# Varying a nanobody against antibiotic biosynthesis monooxygenase

The target is a bacterial antibiotic biosynthesis monooxygenase.

Target sequence: MNIEYGFQATMTAKEGKADELVELLLSGPTVGPSAHEGCLVFLVSRSATQPDVVHLVEGWVSEEVHHAVFDDPESQGYIARFAELVADSTYADFVPLGGKAILAQATSVSATGR

Starting nanobody, numbered sequentially along the chain: QWQLVESGGGLVQAGGSLRLSCTASGFTVSRVIMGWYRQTAGNEREWVAFIFSDGTTLYADSVKGRFTISRDNAKNTVYLQMNSLKPEDTAVYYCAAGTYSTIYYFGYWGQGTPVTVSS

Here is the predicted structure of the unmutated complex.
């Protein structure tokens, strides 16, 4: 596994929309563009202090794969739904260098002792 | 530096047509997601239409069949052709551009061009 492209986003939800924004982002790995096998990191966090602020970190096998996913018609409707929910955002692109990640679904496997 | 300049707004009678233009500088419109939003008094901006880098278009339900987004790469310009206009289309229309990292909310905006549709 090589993560060659990444970015972070900080999104401010429209008034009353933060929970819906989180739900839409968390659906991404199953029904959205981050379900693509080239998406290796997809971490959604709420700000601990600002209830309408949501943070996203993504990591991808390549920039080229990331861009191709957004040209996919199935992804375009998912992307457009954010237009209903987000009031403002900031972004930064990353050149990933390495590190450690813990998979969110490992807790189910750990509970069975596997 | 990315800049977007809208033009073509004005007053038009219901049932009429209007074409908005958005000229970009600092980037190539065919390499990003371009969109149109609108804002009515007292409300948040709402999306109207997107054009993706592959040329695919997507429309809000309220304008589907009446509005067409297009681009002219030679002029680095995106258009919104608005037909069969209704009084509820009255708004300030904004051009927007999304980079790869801004796809969840467009990060670059024009100044807006007002459109008034009279009954």
């Amino acid at each position: 596994m090589n993560i060659e492209y990444g970015f972070q986003a900080t999104m401010t939800a429209k008034e009353g929309k933060a929970d819906e924004l989180v739900e839409l982002l968390l659906s991404g790995p199953t029904v959205g563009p981050s379900a693509h096998e080239g998406c290796l990191v997809f971490l959604v966090s709420r700000s601990a202090t600002q209830p309408d602020v949501v943070h996203l970190v993504e990591g991808w096998v390549s920039e080229e794969v990331h861009h191709a996913v957004f040209d996919d018609p199935e992804s375009q409707g998912y992307i457009a739904r954010f237009a209903e929910l987000v009031a403002d955002s900031t972004y930064a692109d990353f050149v990933p260098l390495g590190g450690k990640a813990i998979l969110a679904q490992a807790t189910s496997v750990s509970a069975t002792g596997r | 530096q990315w800049q977007l300049v809208e033009s073509g707004g004005g007053l038009v009678q219901a049932g009429g047509s209007l074409r908005l233009s958005c000229t970009a500088s600092g980037f190539t419109v065919s390499r990003v997601i371009m969109g149109w939003y609108r804002q009515t008094a007292g409300n948040e901006r709402e999306w109207v239409a997107f054009i993706f880098s592959d040329g695919t278009t997507l429309y809000a339900d309220s304008v589907k069949g009446r509005f067409t987004i297009s681009r002219d790469n030679a002029k680095n310009t995106v258009y919104l052709q608005m037909n069969s206009l209704k009084p509820e289309d009255t708004a300030v229309y904004y051009c927007a551009a999304g980079t790869y990292s801004t796809i969840y909310y467009f990060g670059y905006w024009g100044q807006g061009t007002p459109v008034t549709v009279s009954s």

All structures and binding outcomes here are computed, and none is measured.

## Ser101 to Phe and Thr102 to Phe

The starting nanobody is our first parent sequence. In its CDR3, Ser101 touches target Phe7 and Tyr91 and hydrogen-bonds to Asp93, while Thr102 rests on target Tyr91. With phenylalanine at both positions, affinity probably sinks below the parent's. No reliable binding arrangement emerges, perhaps because two rings crowd the loop.

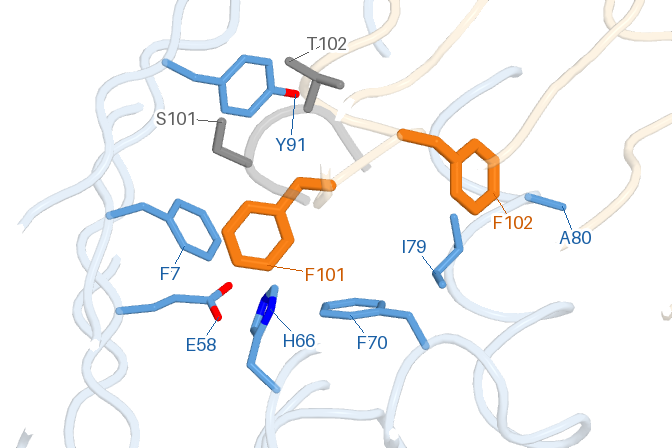
Ser101 to Phe and Thr102 to Phe, overlaid on the parent's pose near target Phe7 and Tyr91, with old side chains gray, new ones orange and target residues blue. These views use one predicted model apiece and draw its polar contacts as dashes; the description keeps to bonds found in a majority of the models.

## Tyr100 to Leu and Ile103 to Val

In CDR3, Tyr100 lies against target His67, and Ile103 against target Phe70 and Ile79. There is reason to expect that leucine and valine here make binding weaker. The variant cannot be placed with confidence. Both side chains shrink, so lost hydrophobic contact is plausible.

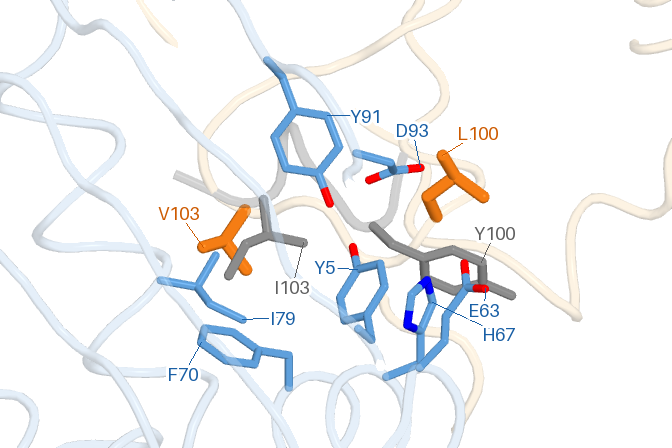
Tyr100 to Leu and Ile103 to Val, near target His67, Phe70 and Ile79.

## Phe52 to Arg, Asp54 to Ser and Tyr104 to His

CDR2's Phe52 and Asp54 touch target Gln76 and Asp71, respectively. CDR3's Tyr104 sits among target Phe7, Leu25, Leu56, Tyr78 and Phe82 and hydrogen-bonds to Glu58. My guess is that the three changes weaken binding. Without a dependable structure, shortening the residue in that pocket is only a suspected cause.

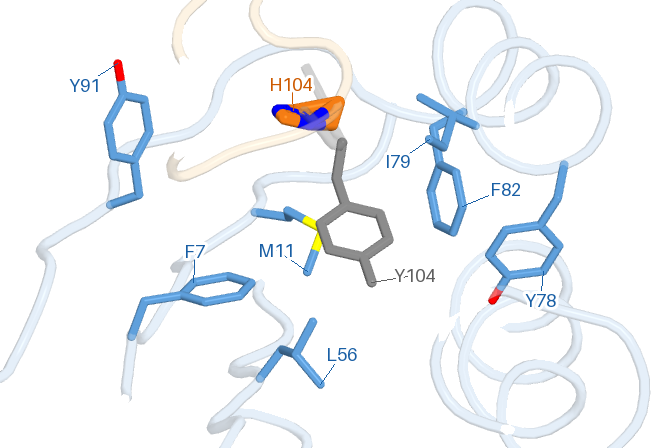
Tyr104 to His, near target Phe7, Leu56 and Phe82.

## Tyr100 to Thr

This step changes only Tyr100, which leans on target His67. Basically, threonine is predicted to push binding nowhere, so the parent sequence stays. Thr100 hydrogen-bonds to target Glu63 and, through its backbone, to His67. These polar contacts may compensate for the missing ring.

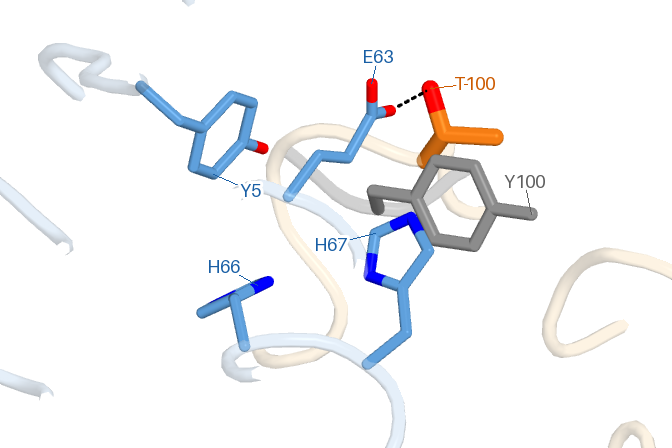
Tyr100 to Thr, near target Glu63 and His67.

## Asp54 to Asn

The binder's Asp54 sits against target Asp71, and both are negatively charged. Predicted affinity with asparagine turns out higher, and this variant becomes the parent sequence.

Asn54 hydrogen-bonds to the backbone of target Asp71, although binder Ser53 loses its bond to that residue. An amide keeps roughly the shape of aspartate while removing the charge and supplying a hydrogen-bond donor, which likely explains the gain.

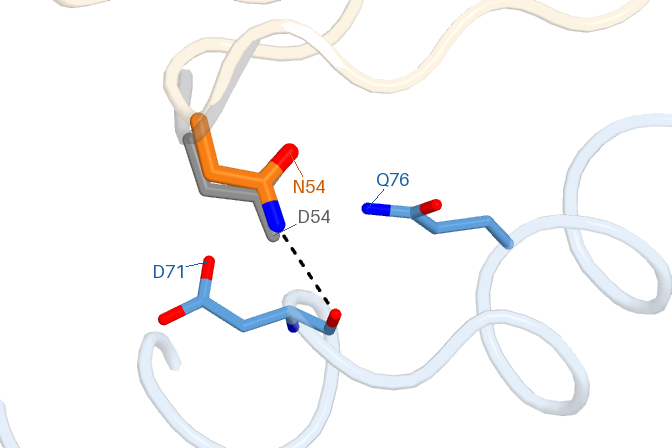
Asp54 to Asn, near target Asp71 and Gln76.

## Leu58 to Phe

CDR2's Leu58 touches target Gln76. On a quick pass, phenylalanine seems binding-neutral in the prediction and is not kept. The ring also reaches target Gly77 and Ala80, but losses elsewhere, including binder Ser101's bond to target Asp93, may cancel the benefit.

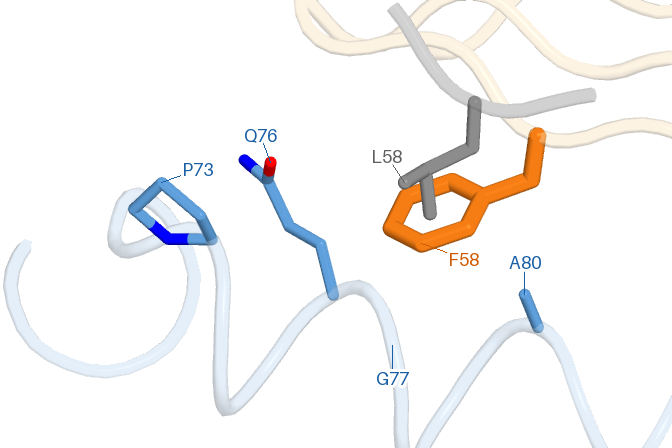
Leu58 to Phe, near target Gln76, Gly77 and Ala80.

## Tyr104 to Met

The binder's Tyr104 now contacts target Met11, Leu56 and Phe82, and hydrogen-bonds to Glu58 and, by its backbone, to Tyr91. The methionine variant's affinity probably falls below the parent's. Its position on the target is uncertain. Hydrophobicity alone appears insufficient here, since methionine offers neither a rigid ring nor a hydroxyl for the glutamate.

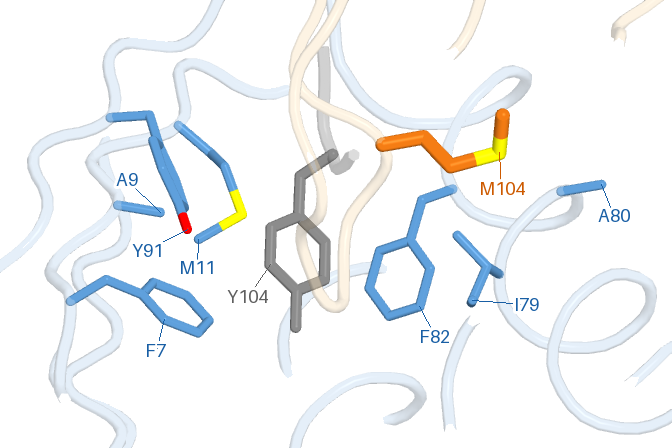
Tyr104 to Met, near target Met11, Phe82 and Tyr91.

## Ser53 to Thr and Thr102 to Gln

CDR2's Ser53 grazes target Asp71, while CDR3's Thr102 rests on target Tyr91. There is reason to expect that this pair of changes makes binding much stronger, and both enter the parent sequence.

Thr53 remains peripheral, whereas Gln102 keeps the contact with target Tyr91 and adds a backbone hydrogen bond to it. Better seating of CDR3 along that strand is a plausible reason, though neither change is tested alone.

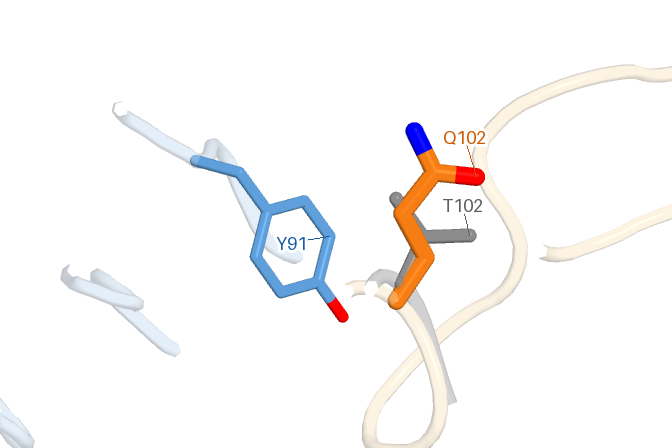
Thr102 to Gln, beside target Tyr91.

## Phe52 to Ser and Gln102 to Phe

The binder's Phe52 covers target Gln76 and Ile79, and its Gln102 bonds to target Tyr91. My guess is that serine and phenylalanine here weaken binding greatly. No convincing complex is predicted. The changes may disturb the helix contact, the strand contact or both.

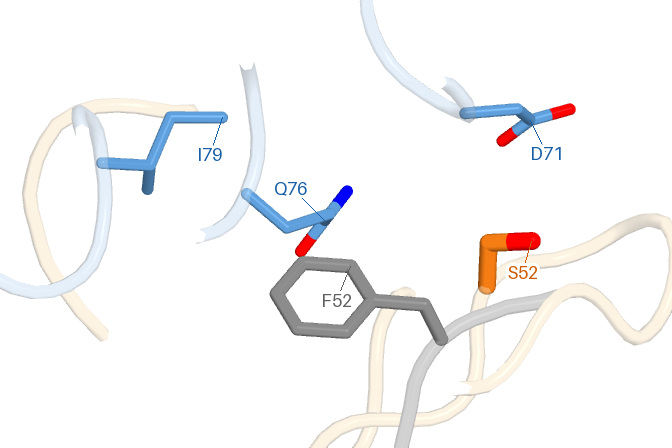
Phe52 to Ser, near target Gln76 and Ile79.

## Thr53 to Ser, Thr56 to His and Tyr105 to His

In CDR2, Thr53 skims target Asp71 and Thr56 touches target Gln76. CDR3's Tyr105 lies along target Val86 through Ser89, with hydrogen bonds to Ala87 and Tyr91. Basically, the trio pushes predicted binding upward, giving a new parent sequence.

The restored Ser53 bonds to target His67, while His56 reaches target Pro73 and bonds to Gln76. His105 retains its predecessor's contacts except the bond to target Ala87. The added CDR2 contacts may help, but the credit cannot be divided.

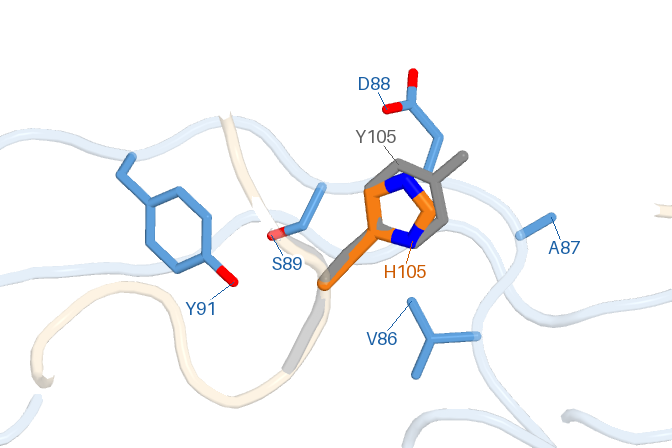
Tyr105 to His, along target Val86 through Ser89 and Tyr91.

## His56 to Gly

This step removes the binder side chain that touches target Pro73 and bonds to Gln76. Computed affinity turns out about unchanged, and His56 stays. Gly56 hardly reaches the target, but binder Asn54 picks up a bond to target Gln76. The histidine therefore seems dispensable, perhaps because its neighbor compensates.

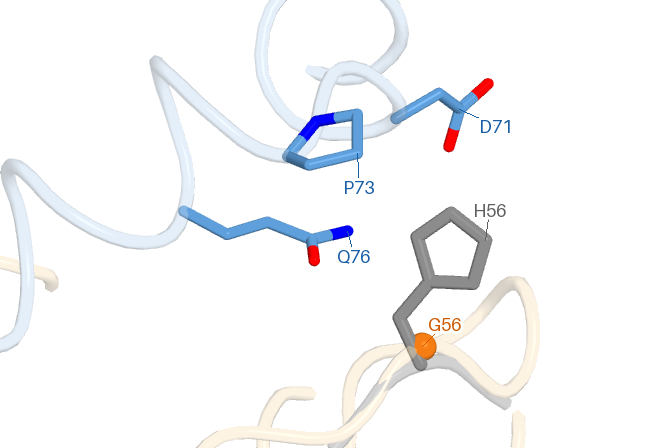
His56 to Gly, near target Pro73 and Gln76.

## Phe52 to Thr, Ser101 to Gly and Gln102 to Ile

Phe52 contacts target Gln76 and Ile79, Ser101 meets target Phe7 and Asp93, and Gln102 holds target Tyr91. At a glance, replacing all three seems to hurt predicted binding badly. The model finds no trustworthy placement. A lost ring and a more flexible CDR3 could both contribute.

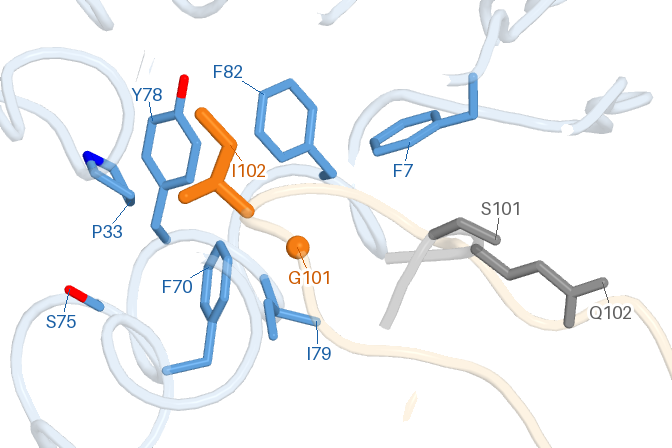
Gln102 to Ile and Ser101 to Gly, overlaid on the parent's pose near target Phe7, Phe70 and Ile79.

## Phe50 to Ala, Ser53 to Arg and Gln102 to Met

CDR2's Phe50 covers target Ile79, Ala80 and Ala83, while Ser53 and Gln102 bond to target His67 and Tyr91, respectively. This variant's affinity probably sinks far below the parent's.

Arg53 forms a salt bridge with target Asp71, but Ala50 makes no lasting contact and Met102 lacks the backbone bond. The new charge pair apparently cannot repay those losses.

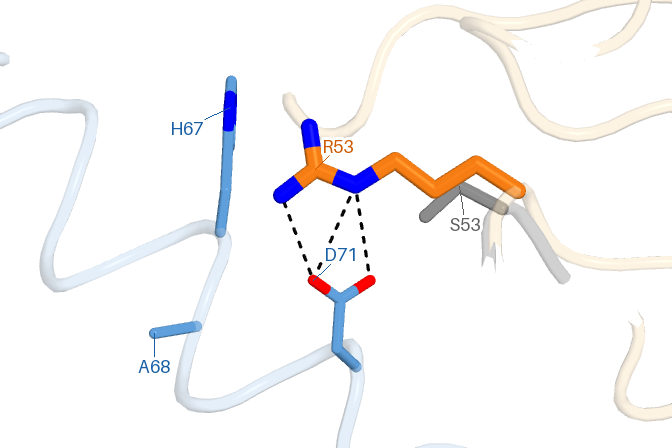
Ser53 to Arg, near target His67 and Asp71.

## Leu58 to Glu, Thr99 to Asp and Ile103 to Trp

Leu58 touches target Gln76, CDR3's Thr99 has no stable partner, and Ile103 meets target Phe70 and Ile79. These changes can be expected to make binding weaker.

Binder Glu58 shifts to target Gly77 and Ala80, Asp99 stays unengaged, and Trp103 trades target Phe70 for Phe82. The extra bulk may fit poorly, or the added charges may be unwelcome near an already acidic site.

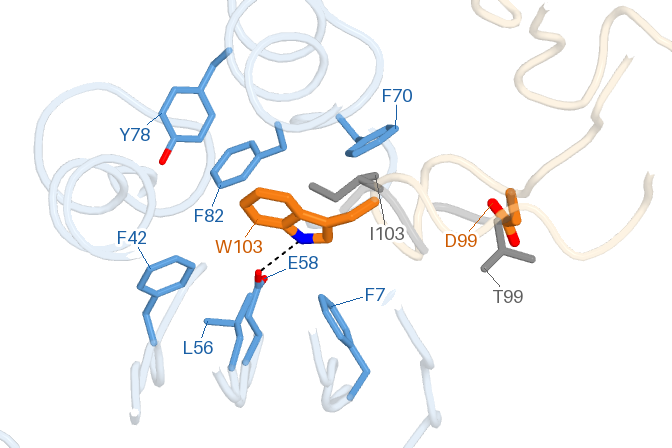
Ile103 to Trp and Thr99 to Asp, with target Phe70, Tyr78 and Phe82.

## Arg31 to Leu, Ile33 to Leu and Ser101 to Ala

CDR1's Arg31 and Ile33 only brush target His67 and Ile79, whereas Ser101 touches target Phe7 and bonds to Asp93. My prediction is that this combination weakens binding sharply.

Both leucines make little or no contact. Ala101 has no hydroxyl for target Asp93, and neighboring Gln102 loses its backbone bond to target Tyr91, suggesting a less secure CDR3.

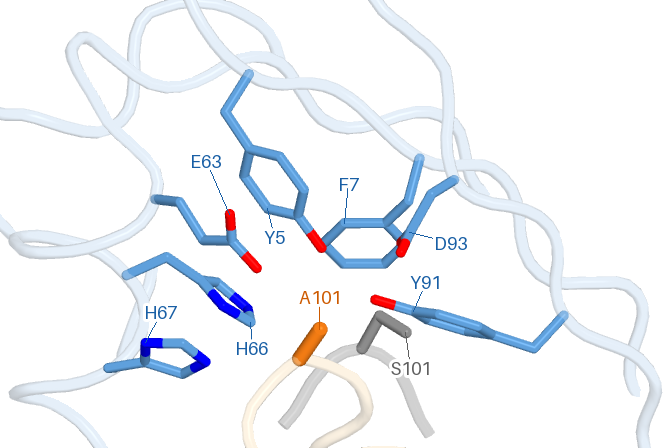
Ser101 to Ala, near target Phe7, Tyr91 and Asp93.

## Tyr100 to His

The binder's Tyr100 now rests against target His67 and Phe70. Basically, histidine pushes modelled binding downward. It touches the same residues, so the local contacts do not explain the drop. Indirect effects are possible, since binder Phe50 and Phe52 both lose contact with target Ile79.

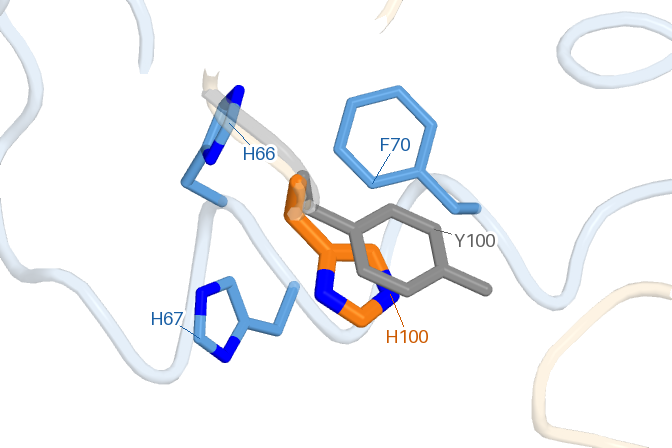
Tyr100 to His, near target His66, His67 and Phe70.

## Phe52 to Met, Tyr104 to Leu and His105 to Asn

Phe52 lies on target Gln76 and Ile79, Tyr104 fills the pocket containing target Glu58, and His105 follows target Val86 through Ser89. Predicted affinity without these three rings turns out far lower. The binding geometry is unresolved, though leucine, like methionine earlier, cannot supply Tyr104's side-chain hydrogen bond.

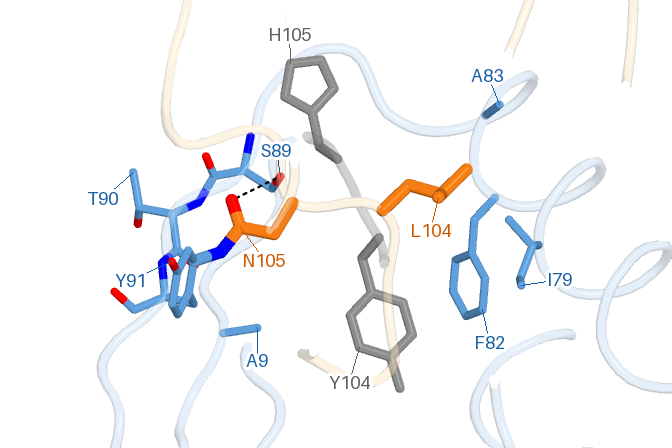
Tyr104 to Leu and His105 to Asn, near target Phe82, Ser89 and Tyr91.

## Arg31 to His, Leu58 to His and Tyr100 to Val

Arg31 grazes target His67, Leu58 touches target Gln76, and Tyr100 covers target His67 and Phe70. On a quick reading, these changes seem to hurt predicted binding severely.

His31 has no persistent contact, while His58 adds target Ala80 and Val100 adds target His66. However, binder Phe50 and Phe52 again release target Ile79, and framework Trp47 loses its bond to target Glu84. A poorer fit along that helix may outweigh the additions.

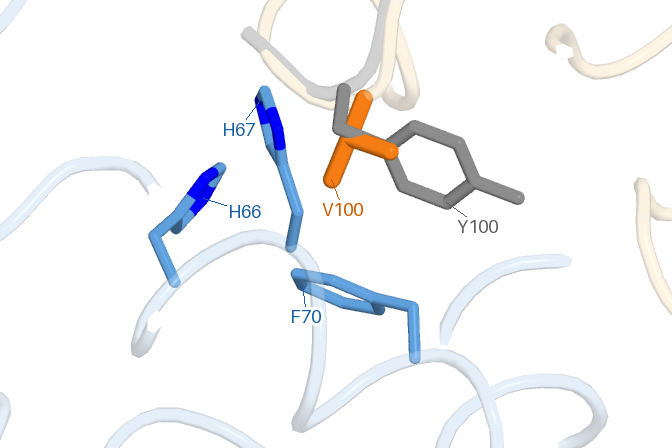
Tyr100 to Val, near target His66, His67 and Phe70.

## The resulting design and what the target wants

The best design carries Asp54 to Asn, Thr56 to His, Thr102 to Gln and Tyr105 to His. Its interface is confidently modelled, and it is predicted to bind far better than the start.

Final sequence: QWQLVESGGGLVQAGGSLRLSCTASGFTVSRVIMGWYRQTAGNEREWVAFIFSNGHTLYADSVKGRFTISRDNAKNTVYLQMNSLKPEDTAVYYCAAGTYSQIYHFGYWGQGTPVTVSS

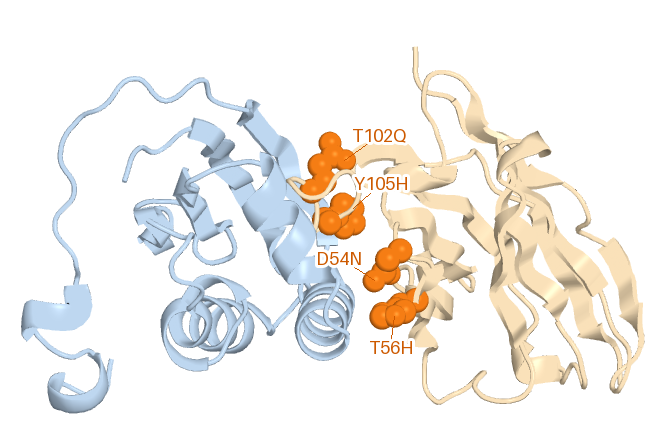
The whole final complex, with the target pale blue, the binder pale orange and side chains that differ from the start as orange spheres.

The predictions favor a CDR3 anchored by Tyr104, whose ring suits a hydrophobic pocket and whose hydroxyl can bond to target Glu58. Around it, they favor a small, polar Ser101 facing target Asp93, Gln102 with its backbone bonded to target Tyr91, and a medium-sized hydrophobic Ile103. Histidine or tyrosine fits position 105. Position 100 prefers tyrosine to histidine, although threonine is tolerated in the starting sequence.

Along the target helix from Gln76 to Glu84, the favored designs keep the binder's aromatic Trp47, Phe50 and Phe52. Position 54 does better with a neutral amide beside target Asp71, while 56 tolerates glycine and 58 tolerates phenylalanine.

The clearest things to avoid are a negative charge at 54, histidine at 100 and loss of the tyrosine at 104. Removing the CDR2 rings or replacing Ser101 or Ile103 also accompanies weaker predicted binding, though always alongside other changes. Above all, the predictions favor keeping the pocket, strand and helix contacts intact together.